Substitutions in a minibinder against a DUF3291 protein

The surface this binder covers has three parts: a largely hydrophobic helical stretch, a neighboring patch of strands, and loops bearing tryptophan and arginine. It belongs to a DUF3291 domain-containing protein from Alphaproteobacteria.

Target sequence: MTFISVTRLHLRAIRFLPGFAMHAIRTRNQVRQATGFKTGALLQDHDWTFWTMTAWTDEASMRRYVMGGAHRSAMPSLVRWCDEASVVHWTQADTVLTSGSNLPPWEDADRRMRADGHPSKVRHPSPRHLTMTYRPPRLTRSGPIRAAAAGSEEPARH

The starting design is a helical minibinder of 88 residues: GRWEEFSEAERRRLRRHLRAARELAAEHPEDREQYEAALRRYERLKRSGASYEELLALLAGIILAALFGLEGPEEAGEAFYAFMLASQ

Co-folded model of the target and the binder:
Amino acid sequence: MTFISVTRLHLRAIRFLPGFAMHAIRTRNQVRQATGFKTGALLQDHDWTFWTMTAWTDEASMRRYVMGGAHRSAMPSLVRWCDEASVVHWTQADTVLTSGSNLPPWEDADRRMRADGHPSKVRHPSPRHLTMTYRPPRLTRSGPIRAAAAGSEEPARH
Amino acid sequence: GRWEEFSEAERRRLRRHLRAARELAAEHPEDREQYEAALRRYERLKRSGASYEELLALLAGIILAALFGLEGPEEAGEAFYAFMLASQ
Repeated sequence: MTFISVTRLHLRAIRFLPGFAMHAIRTRNQVRQATGFKTGALLQDHDWTFWTMTAWTDEASMRRYVMGGAHRSAMPSLVRWCDEASVVHWTQADTVLTSGSNLPPWEDADRRMRADGHPSKVRHPSPRHLTMTYRPPRLTRSGPIRAAAAGSEEPARH
Repeated sequence: GRWEEFSEAERRRLRRHLRAARELAAEHPEDREQYEAALRRYERLKRSGASYEELLALLAGIILAALFGLEGPEEAGEAFYAFMLASQ
């Protein structure tokens, strides 16, 4: 079983993009070294909207990552920069993950975000923030997040 | 805006973004020509007296292209700067 975490962030103004870019680098570098991190992807949607997907050996590993380091340090800035922010989590059977990326498709992430997503705190919410009524995302521009230590996954089964 | 007229804080921020852009570009040898072209454009704009905001937008575009799979890091930076200008 693989624990999947997806976040969606919309920047309320493009003047926040340079700070967001540095935040994205720091958190990506941190997550690559996190215990229990398997793989992930970043997606640039239209309208300066950014999605992050991370896959973990278990939920506890994801929670330890979220509570510390660069991720925790960035939260006050994200509350100011974003007018839409949401998260969704689920557990995926390993037998349904494709080889290569080992991640569910972005189409599934959007479907789950709309159905089960939870809005996070933002200082200046847009009209769409609490209702999850954002327009269909552009899914074609995604970059991978690879674990820094390839052998950190669960032992291979025989 | 000229480089000599930027504050110390502005120059530090540009240096930090430039370092990050170069490090990320090195992670993408398959797209090296694109990233080198975008970094050369940064240096050209800097020499030609581009504003702090234009230089920072270009570097942010390069970084975001490398992280999020954006097409054309140079074009992403230019589009971002045009957005900033139109938002004033």

Binder helices 1 and 3 lie along the target from L17 to R28, and helix 3 also reaches the strands around target L42 and F50. The following loop meets target R141, while helix 4 sits by target I14 and L17.

Nothing here is measured in a laboratory; every structure and every outcome is a computed prediction. Each variant is compared with the parent sequence, meaning the best design so far, which changes only when a variant outranks it.

F83 in binder helix 4 rests against target I14. What happens to binding in the F83L variant?

Result: Predicted binding stays about the same. Leucine touches target W48 instead, perhaps trading one hydrophobic contact for another of similar worth.

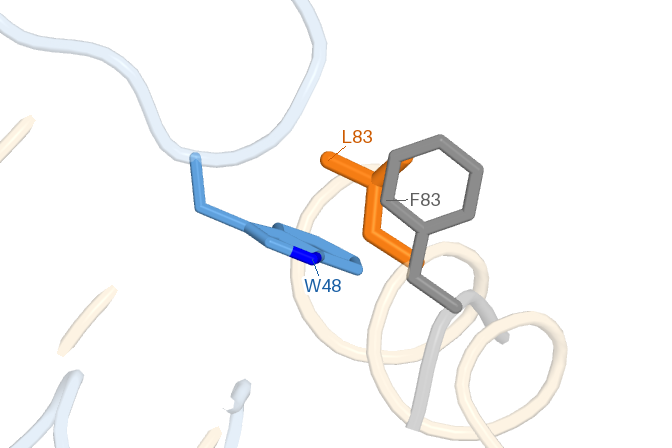
F83L beside target W48, with the old side chain in gray, the new one in orange and target residues in blue. These views use one predicted model apiece and draw its polar contacts as dashes; only those that persist from model to model count as bonds in the text.

F80, also in binder helix 4, touches target L17. Would you expect F80L to help this binder engage the target?

Result: No, modelled engagement seems unaffected. Leucine keeps the L17 contact, although binder R16 loses touch with target M22. An aromatic ring appears unnecessary at position 80.

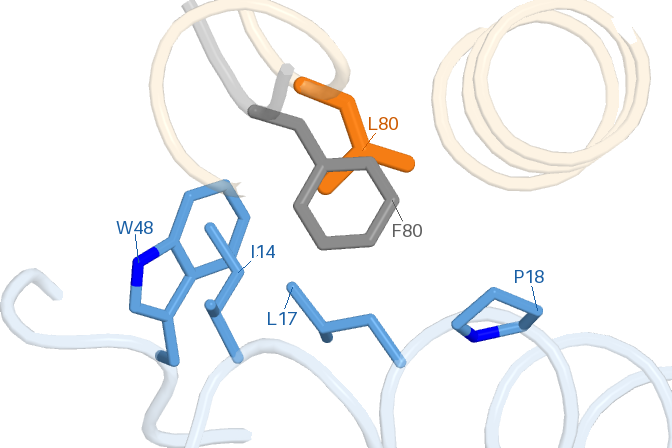
F80L with target I14, L17, P18 and W48.

In the binder's loop, L70 lies against target R141. Would the L70N variant be preferred over the parent sequence?

Result: No, the parent is predicted to bind far better. The variant cannot be placed reliably on the target. Asparagine is short and polar, and may lose leucine's packing without reaching a hydrogen-bond partner.

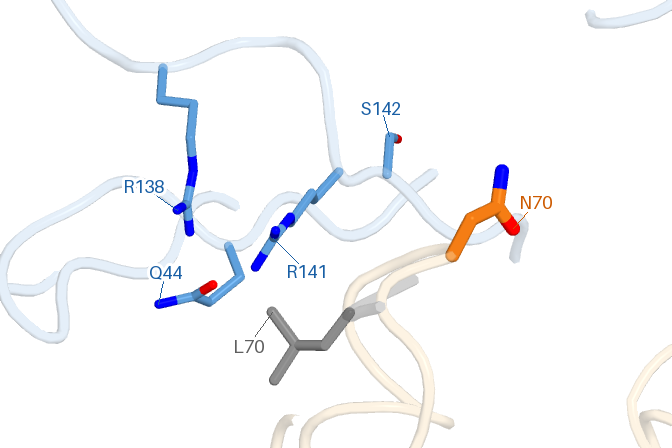
L70N laid onto the parent's pose, with target Q44, R138, R141 and S142.

A20 in binder helix 1 sits against target M22. Relative to the parent sequence, would A20Q be expected to raise or lower binding?

Result: It is expected to lower it sharply, and no dependable bound arrangement emerges. Alanine probably lets the two helices approach closely, leaving little room for a longer, polar side chain.

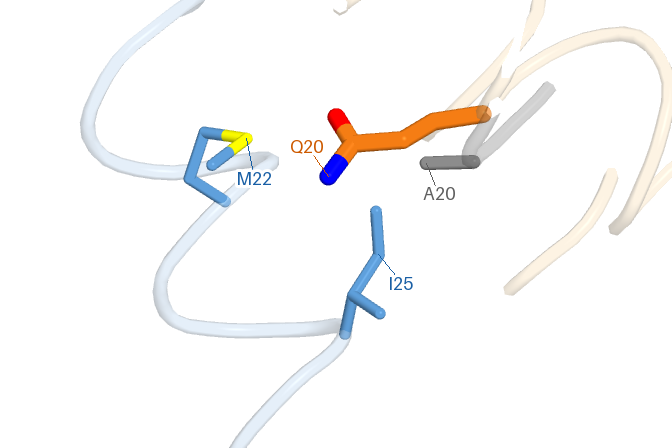
A20Q with target M22 and I25.

Binder L24 in helix 1 touches target I25, while binder M84 in helix 4 has no consistent partner on the target. What happens to binding with L24D and M84F together?

Result: Predicted binding falls steeply, and the binder's placement is uncertain. Putting a charge against hydrophobic I25 is a plausible cause, but neither substitution is tested alone.

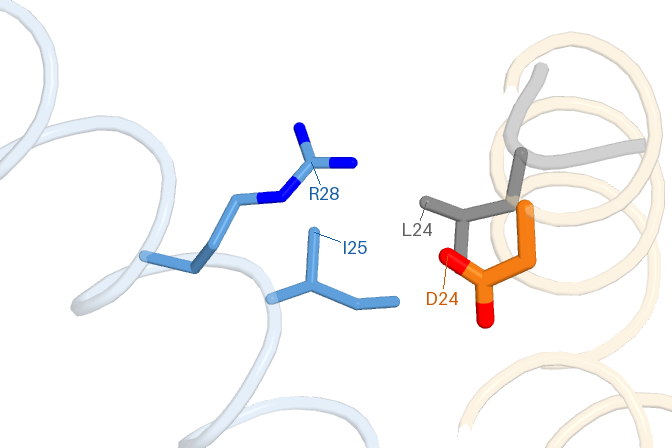
L24D laid onto the parent's pose, with target I25 and R28.

L67 in binder helix 3 nestles among target A24, I25, R28 and L42, and binder F80 touches target L17. Would you expect L67V with F80L to help engagement?

Result: No, the pair is predicted to hinder it, leaving no trustworthy pose. Since F80L alone is neutral, L67V is the likelier cause. Valine has a shorter reach than leucine and suits a helix less well.

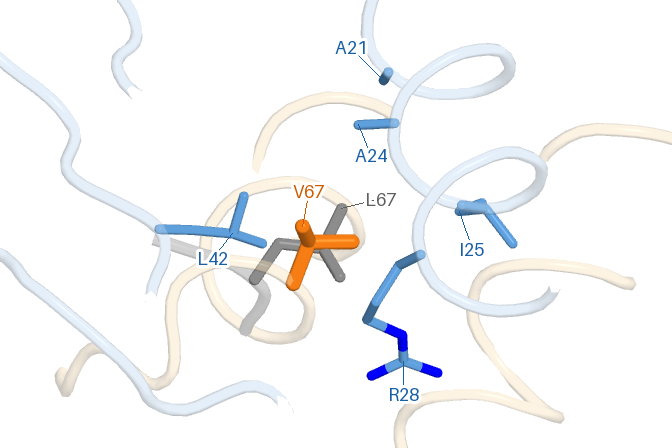
L67V with target A21, A24, I25, R28 and L42.

R16 in binder helix 1 leans on target M22, close to the like charge of target R26. Would R16V be preferred over the parent sequence?

Result: No, the parent is predicted to bind better. Valine keeps the M22 contact and removes the apparent repulsion, so the contacts do not explain the loss. Its weaker preference for helices may contribute.

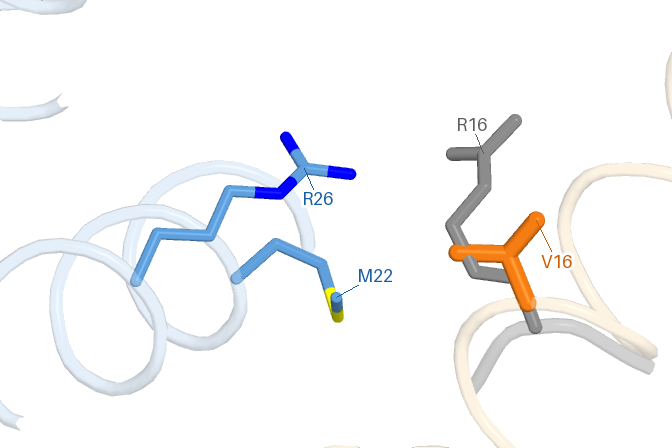
R16V with target M22 and R26.

Binder L24 and L70 touch target I25 and R141, respectively. Would L24F with L70K be expected to raise or lower binding?

Result: The prediction is a large drop, with no settled binding mode. Phenylalanine may crowd I25, and lysine may be repelled by R141, but their effects cannot be separated.

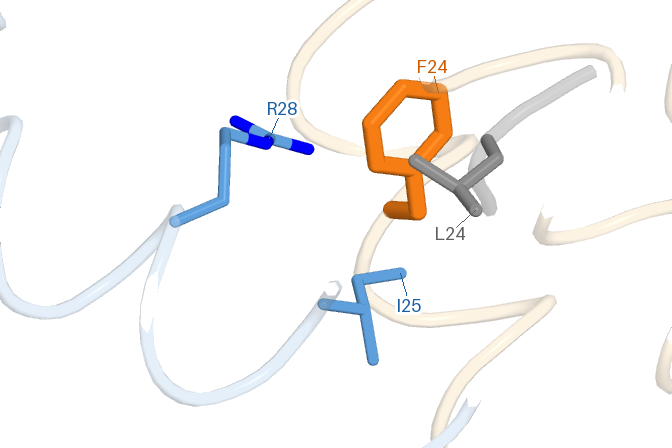
L24F with target I25 and R28.

E27 in binder helix 1 forms a salt bridge with target R28. What happens to binding in the E27Q variant?

Result: Computed binding goes down greatly, and the complex is no longer modelled with confidence. Glutamine has nearly glutamate's shape without its charge, which suggests that the charge pairing matters.

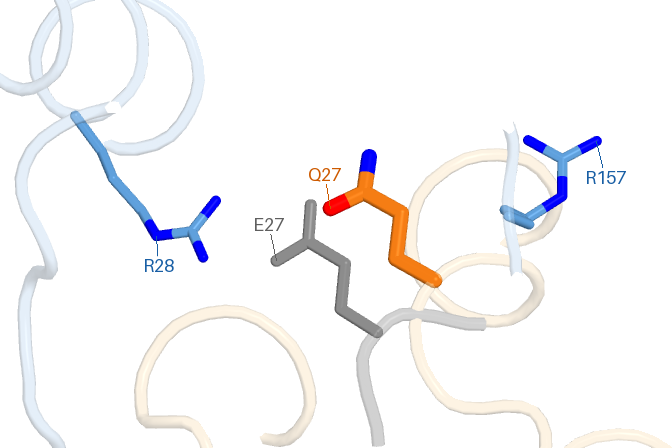
E27Q with target R28 and R157.

Return to binder F83, whose ring rests on target I14. Would you expect F83A to help this binder engage the target?

Result: Yes, it is predicted to help a great deal, and F83A enters the parent sequence. Alanine touches target W48, while binder L64 loses contact with target F50. Shedding a bulky hydrophobic group may let helix 4 settle better. Leucine also reaches W48 without any gain, however, so that contact alone is no explanation.

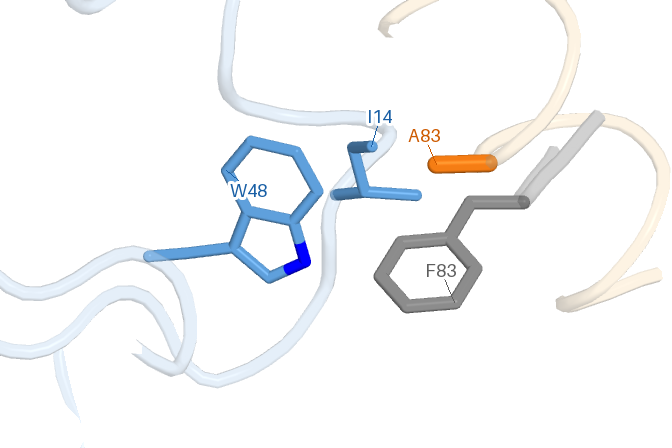
F83A with target I14 and W48.

In this parent sequence, binder F80 still lies on target L17. Would the F80I variant be preferred?

Result: No, neither is predicted to bind better, so F80 stays. Isoleucine touches both L17 and W48 of the target, a reminder that an added contact need not bring a gain.

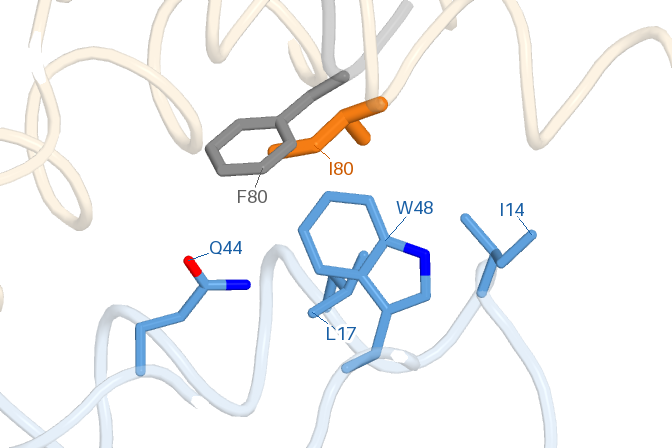
F80I with target I14, L17, Q44 and W48.

A82 in binder helix 4 makes no lasting contact with the target. Would A82R be expected to raise or lower binding?

Result: It is expected to raise it, and A82R is carried forward. Arginine has no regular target partner either, so the contacts offer no explanation. An indirect effect on the binder's own helix or surface charge is possible.

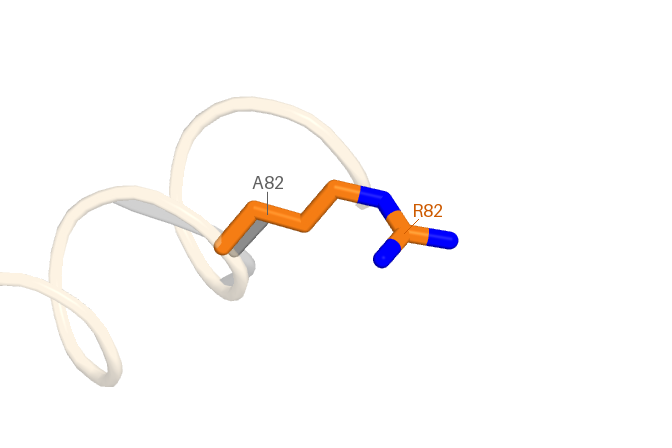
A82R, with no target residue close enough to be drawn.

A60 in binder helix 3 touches target P18, and binder L70 lies against target R141. What happens to binding with A60L and L70Q together?

Result: Predicted binding goes up, and both join the parent sequence. L60 spans target L17 and P18, while Q70 meets target Q44. Elsewhere, binder R13 picks up target P18, binder F80 leaves P18, and binder F80 and A83 now both touch target W48. Binder I63 and L67 lose target A21 and A24, respectively. Leucine may fill spare space, and glutamine may reach polar partners that asparagine cannot, but neither can be credited alone.

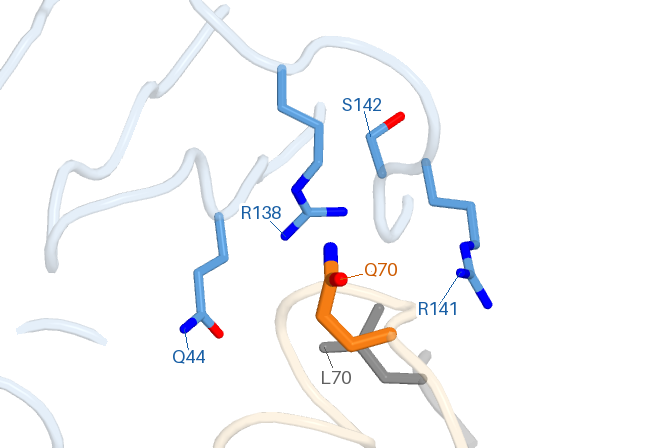
L70Q with target Q44, R138, R141 and S142.

Binder L67 now sits against target I25 and L42. Would you expect L67R to help engagement?

Result: No, it is predicted to hinder it severely, and the binder finds no convincing position. Arginine probably pays a high price for bringing its charge between hydrophobic side chains.

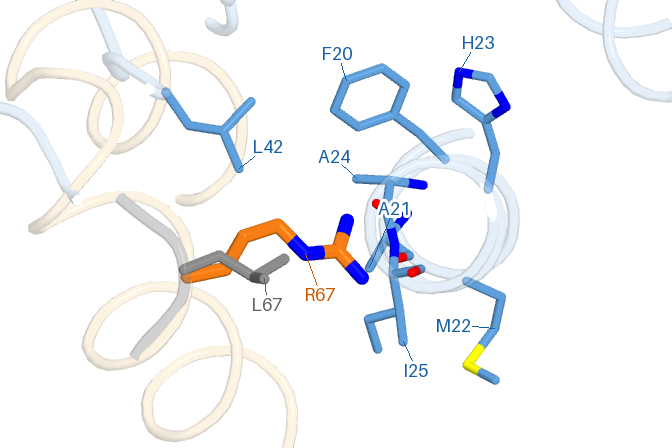
L67R laid onto the parent's pose, with target F20 through I25 and L42.

Binder L67 touches target I25 and L42, and binder F80 touches target L17 and W48. Would L67R with F80V be preferred over the parent sequence?

Result: No, the parent is predicted to bind far better. The binder shifts, R67 holds no steady contact with the target, and V80 retains only L17. L67R alone causes a large loss too, so this says little about valine.

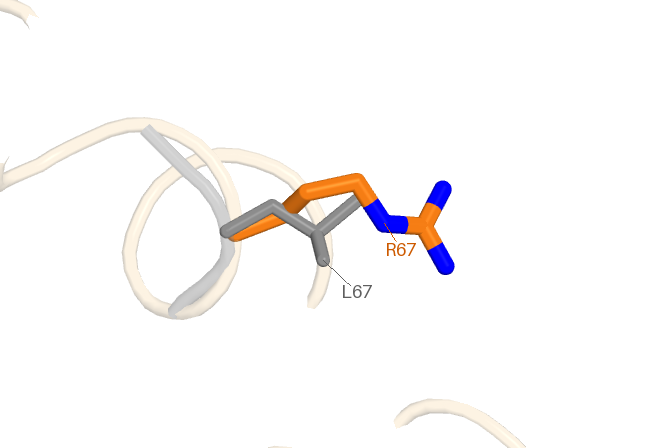
L67R with the parent laid onto the new pose and no target residue close enough to be drawn.

With binder F80 against target L17 and W48 in the present parent sequence, would F80I be expected to raise or lower binding?

Result: It is expected to raise it, and F80I is kept. Isoleucine holds both contacts, and binder L67 regains target A24. The same substitution is neutral before A82R, A60L and L70Q arrive, so its branched shape may fit better in the altered surroundings.

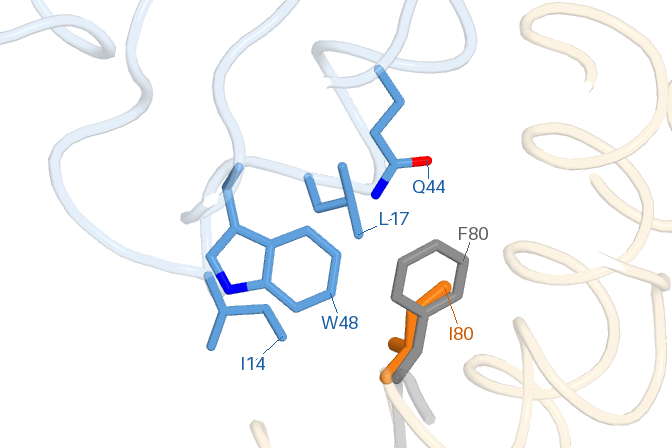
F80I with target I14, L17, Q44 and W48.

Binder A83 touches target W48. What happens to binding in the A83R variant?

Result: Predicted binding stays about level, and alanine remains. Arginine reaches target I14 as well as W48. Because this long, flexible side chain is tolerated, small size alone probably does not explain alanine's advantage over phenylalanine.

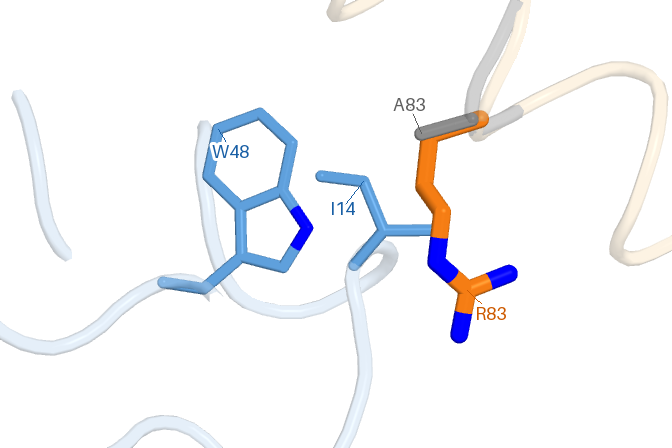
A83R with target I14 and W48.

The best design overall carries A60L, L70Q, F80I, A82R and F83A. It is predicted to bind far better than the start, and its interface is modelled with confidence.

Final sequence: GRWEEFSEAERRRLRRHLRAARELAAEHPEDREQYEAALRRYERLKRSGASYEELLALLLGIILAALFGQEGPEEAGEAIYRAMLASQ

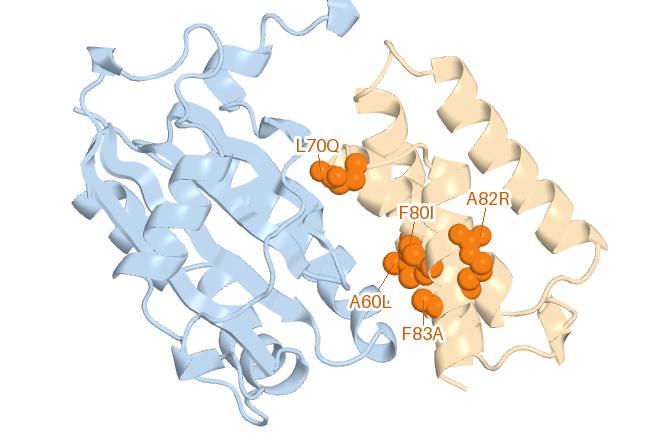
The final complex, with the target in pale blue, the binder in pale orange and the side chains that differ from the start as orange spheres.

What, then, does this target want from a binder? The predictions favor a hydrophobic face along helix 3. Binder L56 and L60 cover target P18, binder L60 and L64 meet target L17, and binder I63 and L67 meet target I25. Binder F68 lies across target L42, L43, Q44 and F50. On helix 1, the favored design keeps arginine at 16 and a small alanine at 20 against target M22, leucine at 24 against target I25, and a negative charge at 27 opposite target R28. Binder H17 adds a hydrogen bond to the backbone of target P18, though it and F68 are never varied.

In the loop, the predictions accept a polar side chain with enough reach: alongside L60, binder Q70 hydrogen-bonds to the backbone of target Q44 and R141. On helix 4, they favor isoleucine at 80 against target L17 and W48 once the other substitutions are present, arginine at 82, and alanine or arginine at 83 in place of a bulky hydrophobic residue.

The predictions argue against shortening or charging binder L67, putting glutamine at 20, neutralizing E27, or placing valine at 16 or asparagine at 70. Aspartate or phenylalanine at 24 and lysine at 70 are also suspect, although each is seen only together with another substitution.